# Ferric uptake regulation protein: residue-level notes on a minibinder interface

## The target surface and the starting design

The surface covered by the binder is mostly helical, with nonpolar and aromatic side chains set among acidic and basic ones. A few strand and loop residues complete it. It belongs to the ferric uptake regulation protein from Alphaproteobacteria, shown here as a sequence that may be a single domain. Proteins of this family are best known for controlling iron-uptake genes in response to cellular iron.

Target sequence: MTDIIREKFEKAQIRVTPQRALIVETIMESSDHPDADLIYRRAIQKDSSVSVATTYRTLNLLEEAGILRKLNMQDGKVRYEIEREDHNHLVDVENERIHEFKDERLGALMREIVGNMGYDVESFRVEVVGKKRGNTECGCIQIKVY

The binder is a 78-residue minibinder whose four helices are numbered from the N-terminus.

Starting design: SELLEALEKEYGKDLDRILYFGMRNGFEDEFRALMNKLEERYEKIKDPKEKEKFLKFALKELKKLKKKNKKEVKKRNQ

Backbone model:
Amino acid sequence: MTDIIREKFEKAQIRVTPQRALIVETIMESSDHPDADLIYRRAIQKDSSVSVATTYRTLNLLEEAGILRKLNMQDGKVRYEIEREDHNHLVDVENERIHEFKDERLGALMREIVGNMGYDVESFRVEVVGKKRGNTECGCIQIKVY
Amino acid sequence: SELLEALEKEYGKDLDRILYFGMRNGFEDEFRALMNKLEERYEKIKDPKEKEKFLKFALKELKKLKKKNKKEVKKRNQ
């Protein structure tokens, strides 16, 4: 477990236990934004004593503490990632993909808008639901704002 | 959570199946809300016999929520 994540545990006043550390490391090693089922399956491969209840408790604790972020998908399934500053998502619901993006112009615009309101930006997050060009004939997609 | 630990100790298999269902099908928030509500009540019970009786009640409530959400999953798939 990295020093950055350990600092997040300390800031949130959460005791680091071996199983909590394992679940965090499982998510960190995953590049595919895993859901709770996949996190559990990967965790038990490393430590077969991990229970479903432990995984449930740990994900809830970490999400409430702001260490994990939930990503809501169209079918009600929830995916997880480690909370990070300045990361944005493009959700391709049709192809079930999540793309991450960064652009300095977005931050500059947010600082300008919020600054004109008399505030400094501490953080922001943008989630865009998009449709890949060339797939315009699929009428089965209903776009929801996340 | 004192309630979750007690449920796991007494009804671990049933609890695991209910929680796994919620995790697999995206109902974590509903189960969390119910668990928090039940925890608030559990913490106020001082009599050990009433605590044990409450565990059965809590498991029953969790099973009811799973049953409700199981119908929702079927609607999604068909």
């Amino acid at each position: 477990m990295t020093d950055i994540i350990r600092e997040k545990f300390e800031k949130a006043q959460i005791r680091v236990t071996p199983q909590r550390a394992l679940i965090v490391e499982t998510i960190m090693e995953s590049s595919d934004h895993p859901d709770a089922d996949l996190i559990y399956r990967r965790a038990i491969q490393k430590d077969s004593s991990v229970s479903v209840a432990t995984t449930y408790r740990t994900l809830n604790l970490l999400e409430e503490a702001g260490i994990l972020r939930k990503l809501n998908m169209q079918d009600g399934k929830v995916r997880y990632e480690i909370e990070r500053e300045d990361h944005n998502h493009l959700v391709d619901v049709e192809n079930e993909r999540i793309h991450e993006f960064k652009d300095e112009r977005l931050g500059a615009l947010m600082r300008e808008i919020v600054g004109n309101m008399g505030y400094d930006v501490e953080s922001f997050r943008v989630e865009v639901v998009g449709k890949k060009r060339g797939n315009t004939e699929c009428g089965c997609i209903q776009i929801k704002v996340y | 959570s004192e309630l979750l630990e007690a449920l796991e100790k007494e009804y671990g298999k049933d609890l695991d199946r209910i929680l796994y269902f919620g995790m697999r099908n995206g109902f974590e928030d509903e189960f969390r809300a119910l668990m928090n509500k039940l925890e608030e009540r559990y913490e106020k019970i001082k009599d050990p016999k009433e605590k044990e009786k409450f565990l059965k009640f809590a498991l029953k409530e969790l099973k009811k929520l799973k049953k409700k959400n199981k119908k929702e999953v079927k609607k999604r798939n068909q």

Every structure and every binding effect described here is inferred by computation; none has been observed in an experiment.

In the starting model, binder helices 1 and 2 supply the nonpolar contacts. Leu4 packs against target Tyr56 and Arg57, Leu19 against target Ala53 and Tyr56, and Met23 against target Ala36 and Thr55. Charged and polar groups surround them. Binder Glu8 pairs with target Arg57 and hydrogen-bonds to Ser51, while Tyr20 and Arg24 both engage target Asp37. On helix 3, Asp29 forms a salt bridge with target Lys70, and Arg32 forms salt bridges with target Glu63 and Glu64. Each mutant below is compared with the running best, which at first is this starting design.

## The start of helix 3 and the end of helix 2

The first mutant carries glutamate 28 to glutamine, on helix 3. The glutamate makes only marginal contact with target Ala36, Val78 and Tyr80. The substitution is predicted to be neutral for binding, and the running best stays as it was. Glutamine gains a hydrogen bond to target Tyr80, and binder Tyr20 gains one to target Arg41. Removing a charge here probably costs little because the glutamate had no strong partner.

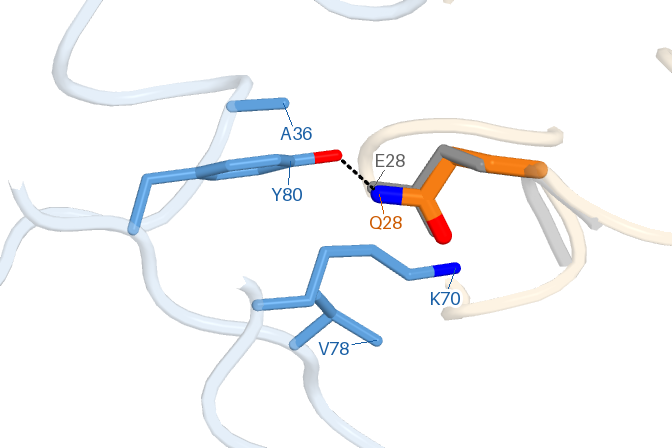
Glutamate 28 to glutamine, with the old side chain in gray, the new one in orange and target residues Ala36, Lys70, Val78 and Tyr80 in blue. Here and below, any dashes link polar atoms that lie close in one sampled model; the text follows the consensus of the predictions, so the two can differ.

The next mutant changes the same residue, glutamate 28 to threonine, again replacing a side chain with only slight contacts. What this substitution does to binding is, by prediction, leave it as is, and it is not carried forward. The shorter threonine just grazes target Tyr56 and Tyr80. Together with the glutamine result, this suggests that neither charge nor length matters much here.

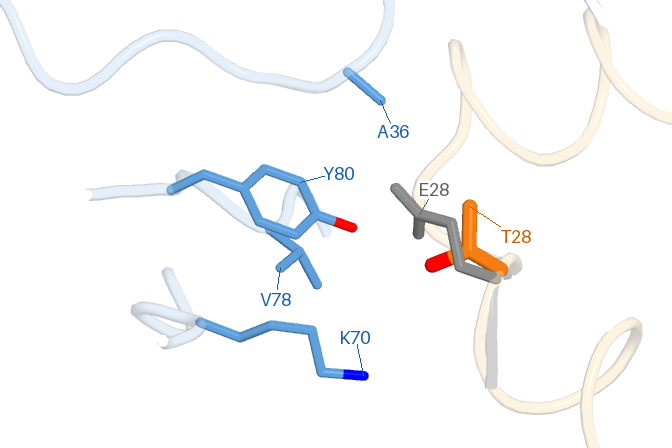
Glutamate 28 to threonine, with target residues Ala36, Lys70, Val78 and Tyr80.

Asparagine 25 to aspartate follows, near the end of helix 2, where the asparagine lies at the margin of target Gly76. The substitution is expected to lower affinity for the target, and the running best is kept. The modelled complex is too uncertain for new contacts to be read. Aspartate adds a negative charge, but the slight original contact does not explain the loss.

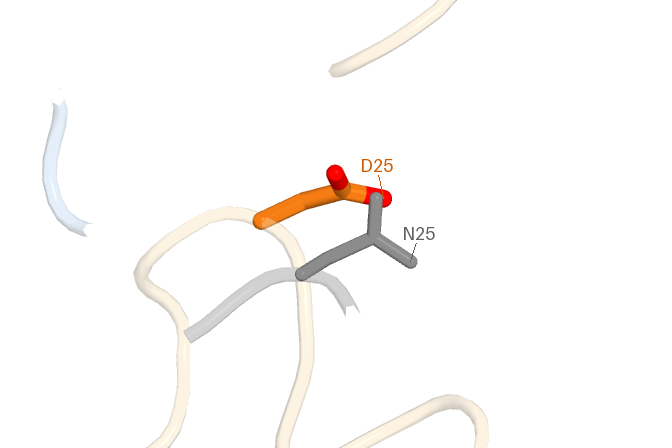
Asparagine 25 to aspartate, with no target residue close enough to be drawn.

## The middle of helix 2 and the helix 3 arginine

In the next mutant the substitution is methionine 23 to phenylalanine, on helix 2, where the methionine packs against target Ala36 and Thr55. With phenylalanine 23, this binder is predicted to grip the target better, and it becomes the running best. The new side chain packs against target Ala36, Asp37, Tyr40, Val52, Thr55 and Tyr56, although the backbone hydrogen bond from binder Arg32 to target Tyr56 is lost. A larger, aromatic side chain probably suits this largely nonpolar patch.

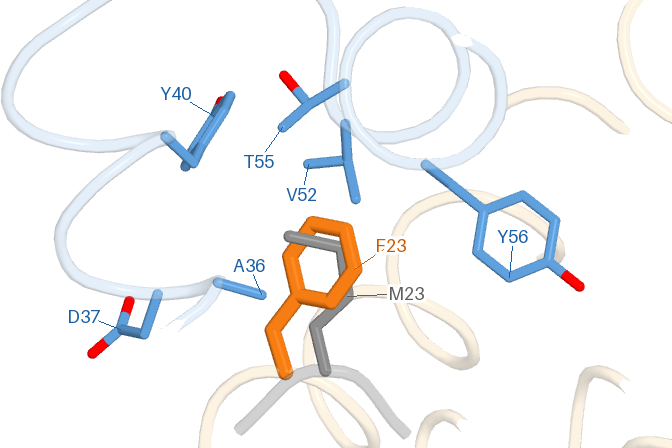
Methionine 23 to phenylalanine, with target residues Ala36, Asp37, Tyr40, Val52, Thr55 and Tyr56.

Arginine 32 to tyrosine comes next, on helix 3. The arginine forms salt bridges with target Glu63 and Glu64 and packs against Asn60, with the like charge of target Lys70 nearby. Against the target, the tyrosine 32 variant is predicted to perform worse than the running best, which is retained. No reliable placement emerges for the tyrosine. The likely reason is charge: tyrosine cannot replace a positive group facing two glutamates.

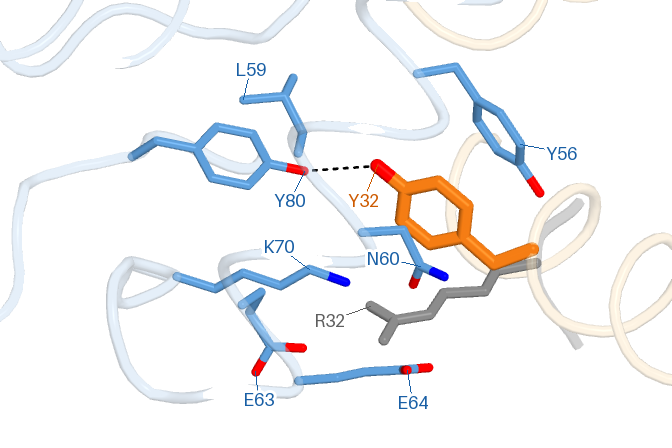
Arginine 32 to tyrosine, with target residues Tyr56, Leu59, Asn60, Glu63, Glu64, Lys70 and Tyr80.

## The leucines of helices 1 and 2

Leucine 4 to phenylalanine alters helix 1, where the leucine packs against target Tyr56 and Arg57. The substitution is predicted to be strongly unfavorable for binding, so it is dropped. The model gives no dependable contacts for the phenylalanine. Its extra bulk may be hard to fit in this setting, though that remains a guess.

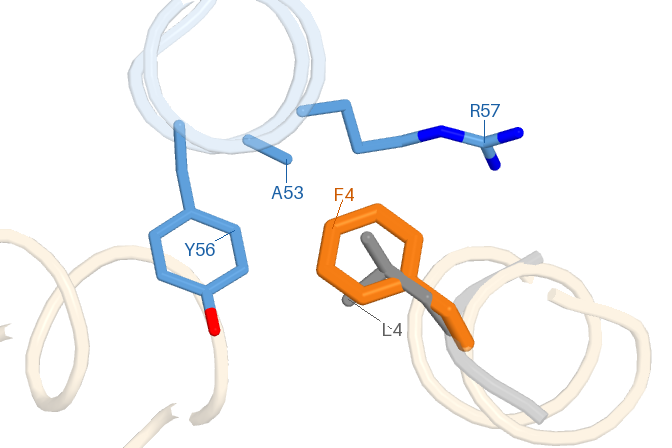
Leucine 4 to phenylalanine, with target residues Ala53, Tyr56 and Arg57.

The same leucine, with the same two neighbors, is then replaced in leucine 4 to aspartate. What this substitution does to binding is, by prediction, weaken it greatly, and the running best is unchanged. Again the complex is not modelled with confidence. Aspartate is small and charged, so it probably cannot supply the nonpolar contact that leucine makes with Tyr56.

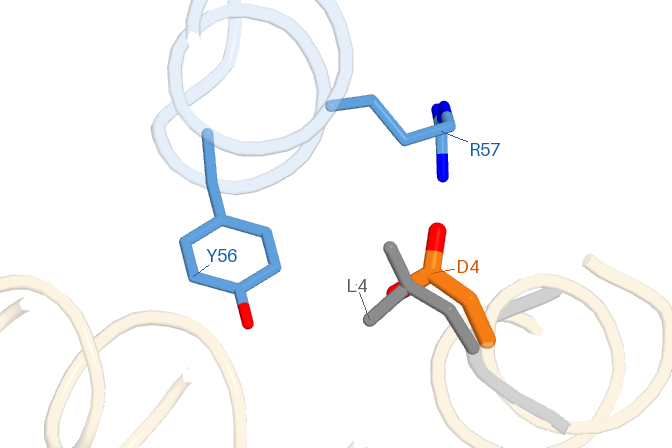
Leucine 4 to aspartate, the variant laid onto the earlier design's pose, with target residues Tyr56 and Arg57.

On helix 2, the next mutant has leucine 19 to serine. The leucine packs against target Ala53 and Tyr56. The substitution is expected to lower affinity for the target by a wide margin, and it is set aside. The serine's own contacts cannot be judged from so uncertain a model. Serine is smaller and more polar, so nonpolar packing is probably lost.

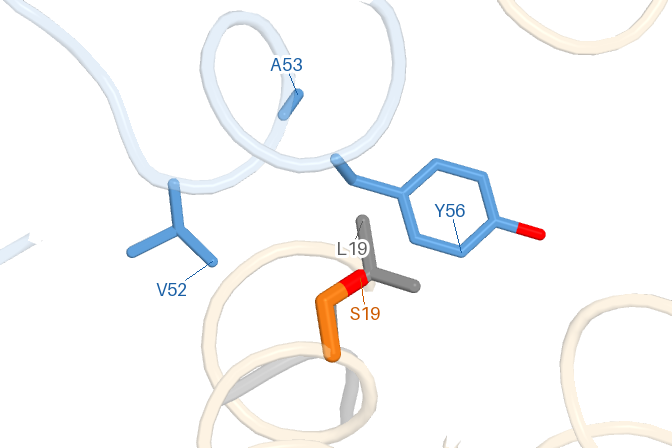
Leucine 19 to serine, the variant laid onto the earlier design's pose, with target residues Val52, Ala53 and Tyr56.

Leucine 19 to arginine changes the same contact with target Ala53 and Tyr56. With arginine 19, this binder is predicted to grip the target far worse, and the running best stands. Here too the interface is not resolved with confidence. A long, charged side chain is likely a poor match for a spot where leucine meets nonpolar and aromatic neighbors.

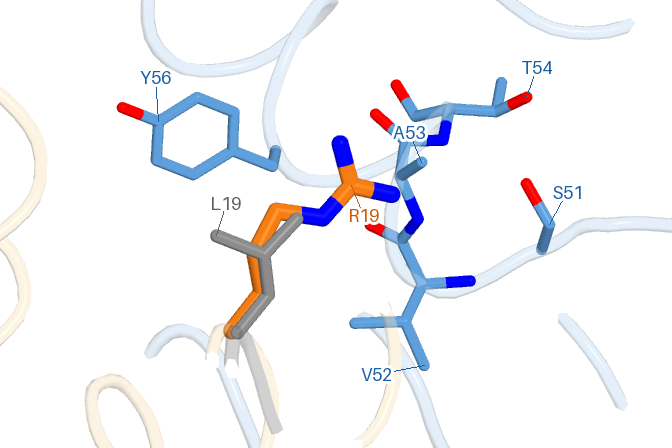
Leucine 19 to arginine, the variant laid onto the earlier design's pose, with target residues Ser51, Val52, Ala53, Thr54 and Tyr56.

## The helix 2 residues facing Asp37

Arginine 24 to lysine keeps a positive charge on helix 2. In the running best, the arginine packs against target Asp37. Against the target, the lysine 24 variant is predicted to perform better than the running best, and it takes that place. Yet lysine makes only a light contact with Asp37, less than arginine did. The contacts therefore do not explain the gain.

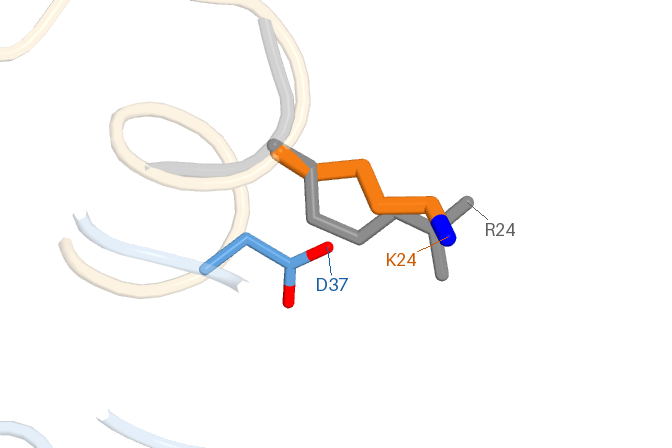
Arginine 24 to lysine, with target residue Asp37.

The next mutant carries tyrosine 20 to arginine. The tyrosine hydrogen-bonds to target Asp37 and packs against Asp37, Tyr40 and Val52. The substitution is predicted to be highly favorable for binding, and the mutant becomes the running best. Arginine forms a salt bridge with Asp37 and still packs against Tyr40 and Val52, despite the like charge of target Arg41 nearby. Elsewhere, Lys24 now packs against Asp37 and Glu28 hydrogen-bonds to target Tyr80, while Arg32 loses its salt bridge with Glu64. The opposite charge facing Asp37 is the likeliest source of the gain.

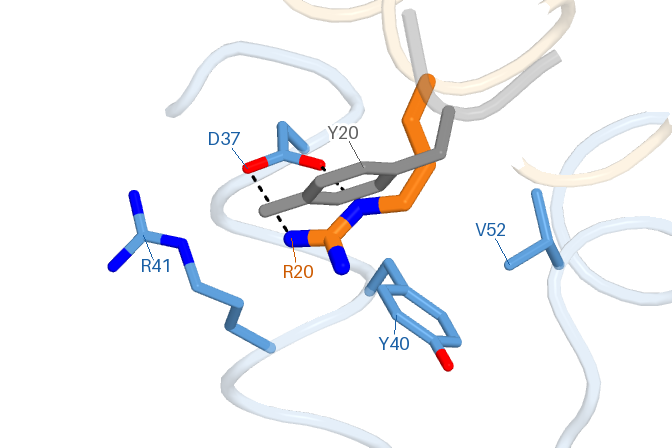
Tyrosine 20 to arginine, with target residues Asp37, Tyr40, Arg41 and Val52.

## Leucine 19 and the far side of helix 3

Leucine 19 to phenylalanine returns to helix 2, where the leucine now packs against target Val52 and Tyr56. What this substitution does to binding is, by prediction, weaken it greatly, so the running best remains. Phenylalanine keeps the contact with Tyr56 but loses Val52. Since this side chain is also nonpolar, size probably matters here as well as polarity.

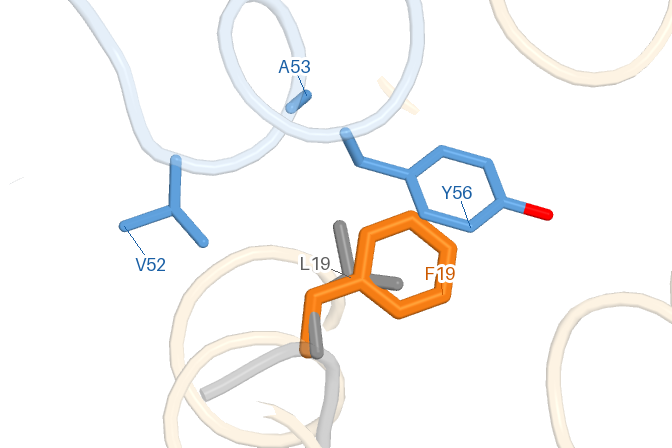
Leucine 19 to phenylalanine, with target residues Val52, Ala53 and Tyr56.

Asparagine 36 to aspartate lies on helix 3, at a residue with no steady contact with the target. The substitution is expected to leave affinity for the target intact, and it is not adopted. Aspartate makes no steady contact either, though binder Arg32 regains a salt bridge with target Glu64. A residue away from the target probably has little direct influence on binding.

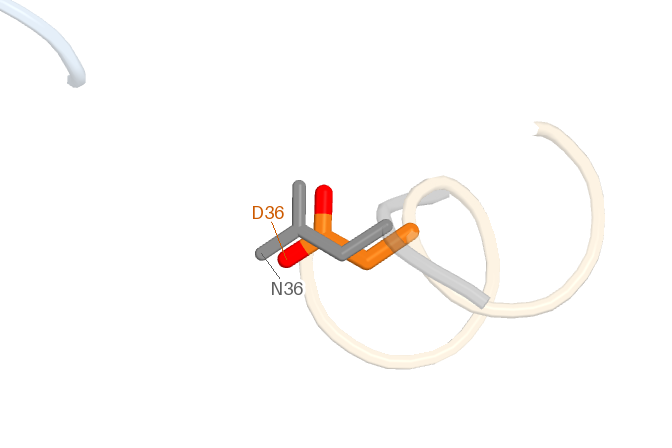
Asparagine 36 to aspartate, with no target residue close enough to be drawn.

## Phenylalanine 23 and methionine 35

Phenylalanine 23 to tyrosine adds one hydroxyl group to a side chain that packs against target Ala36, Asp37, Val52, Thr55 and Tyr56. With tyrosine 23, this binder is predicted to grip the target far worse, and the phenylalanine stays. Tyrosine hydrogen-bonds to target Asn60 but packs only against Ala36 and Tyr56. Leu4 also loses its packing on Tyr56, and Glu8 its packing on Ala53. The added polar group probably costs more packing than its hydrogen bond repays.

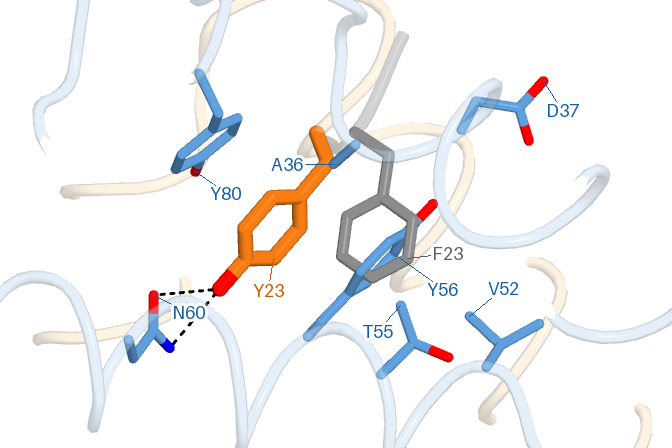
Phenylalanine 23 to tyrosine, with target residues Ala36, Asp37, Val52, Thr55, Tyr56, Asn60 and Tyr80.

Methionine 35 to serine sits on helix 3, where the methionine makes slight contact with target Tyr56. Against the target, the serine 35 variant is predicted to perform worse than the running best, which is kept. Serine touches Tyr56 just as lightly. Arg32 gains a backbone hydrogen bond to Tyr56 and a salt bridge with Glu64, while Leu4 loses its packing on Ala53. These mixed changes do not account for the result.

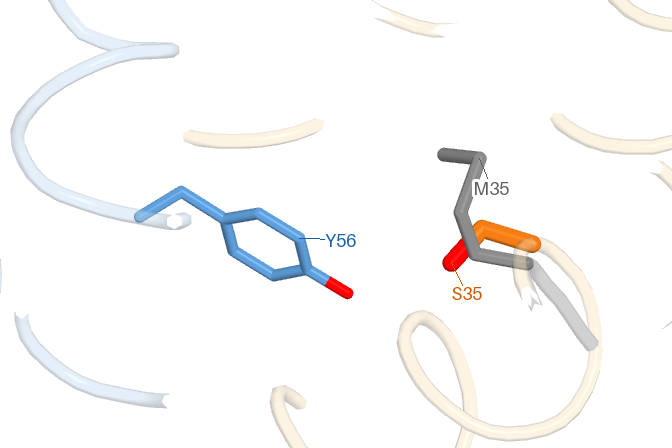
Methionine 35 to serine, with target residue Tyr56.

## Leucine 4 on helix 1

Leucine 4 to glutamine replaces a side chain that now packs against target Ala53, Tyr56 and Arg57. The substitution is predicted to be strongly unfavorable for binding and goes no further. The modelled interface is again too uncertain to interpret. Glutamine is uncharged, so the probable problem is polarity in general rather than negative charge alone.

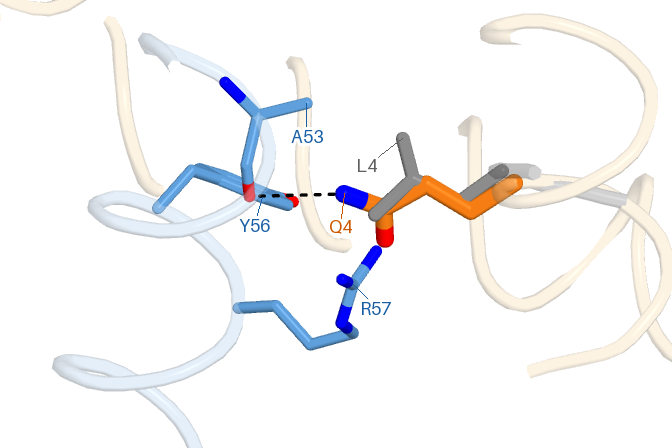
Leucine 4 to glutamine, with target residues Ala53, Tyr56 and Arg57.

Leucine 4 to phenylalanine is then made again, this time in the improved background, against the same three target neighbors. What this substitution does to binding is, by prediction, weaken it, and leucine is retained. The drop is plain but smaller than in the earlier background. Phenylalanine keeps all three contacts, yet binder Glu8 loses its hydrogen bond to target Ser51. Extra bulk may disturb the surroundings even where the direct contacts survive.

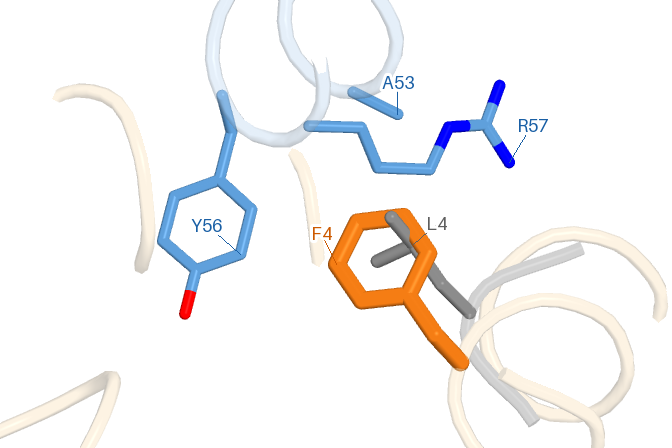
Leucine 4 to phenylalanine in the later background, with target residues Ala53, Tyr56 and Arg57.

## Arginine 32 and lysine 24

Arginine 32 to glutamine removes the charge from a helix 3 residue that pairs with target Glu63 and packs against Asn60. The substitution is expected to lower affinity for the target, and the arginine is kept. Glutamine has only light contact with Tyr56 and Asn60, and the salt bridge is gone. As with tyrosine, the missing positive charge is the likely reason.

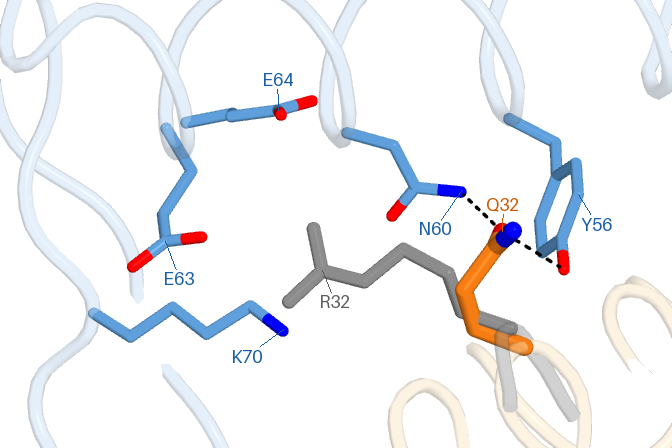
Arginine 32 to glutamine, with target residues Tyr56, Asn60, Glu63, Glu64 and Lys70.

Lysine 24 to alanine shortens the helix 2 side chain that packs against target Asp37. With alanine 24, this binder is predicted to grip the target far worse, and the running best is unchanged. Alanine barely reaches Asp37, and Leu4 loses its packing on Ala53. Losing both length and positive charge beside an acidic residue probably explains much of the drop.

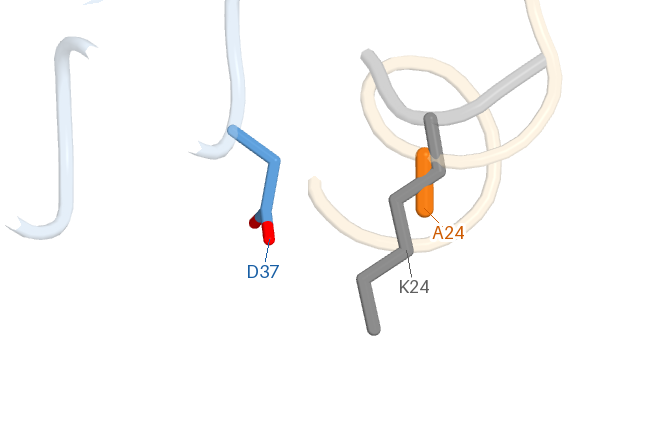
Lysine 24 to alanine, with target residue Asp37.

## The final design

The overall best is the mutant that combines phenylalanine 23, lysine 24 and arginine 20. It is predicted to bind far better than the starting design, and its interface is modelled with confidence.

Final design: SELLEALEKEYGKDLDRILRFGFKNGFEDEFRALMNKLEERYEKIKDPKEKEKFLKFALKELKKLKKKNKKEVKKRNQ

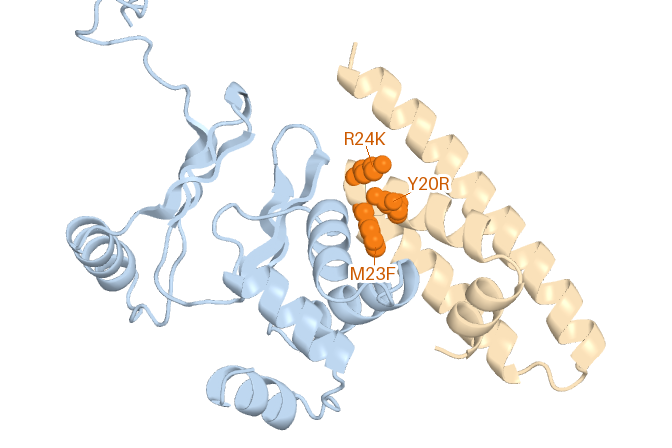
The whole final complex, with the target in pale blue, the binder in pale orange and the side chains that differ from the start as orange spheres.

## What this target wants from a binder

The predictions favor a nonpolar center with charges matched around it. Positions 4 and 19 call for leucine, which meets target Ala53, Tyr56 and Arg57 from helix 1, and Val52 and Tyr56 from helix 2. Polar or charged replacements are predicted to cost a great deal at both, and phenylalanine is also disfavored. Position 23 favors phenylalanine over both methionine and tyrosine, so this patch seems to want a large aromatic side chain without an added hydroxyl.

Around target Asp37, the predictions favor positive charge: arginine at position 20 and lysine at position 24. Alanine at 24 is strongly disfavored, though the preference for lysine over arginine there is unexplained. Position 32 favors arginine, facing target Glu63, and neither tyrosine nor glutamine replaces it. Asp29, paired with target Lys70, fits the same pattern of opposite charges but is untested.

Positions 28 and 36 tolerate the changes tried and offer some freedom. Positions 25 and 35 do not, despite their slight contacts, so a weak contact is no guarantee that a residue can be changed. The main things to avoid are polar groups in the nonpolar center, extra bulk at the two leucines, and the loss of positive charge opposite the target's acidic residues.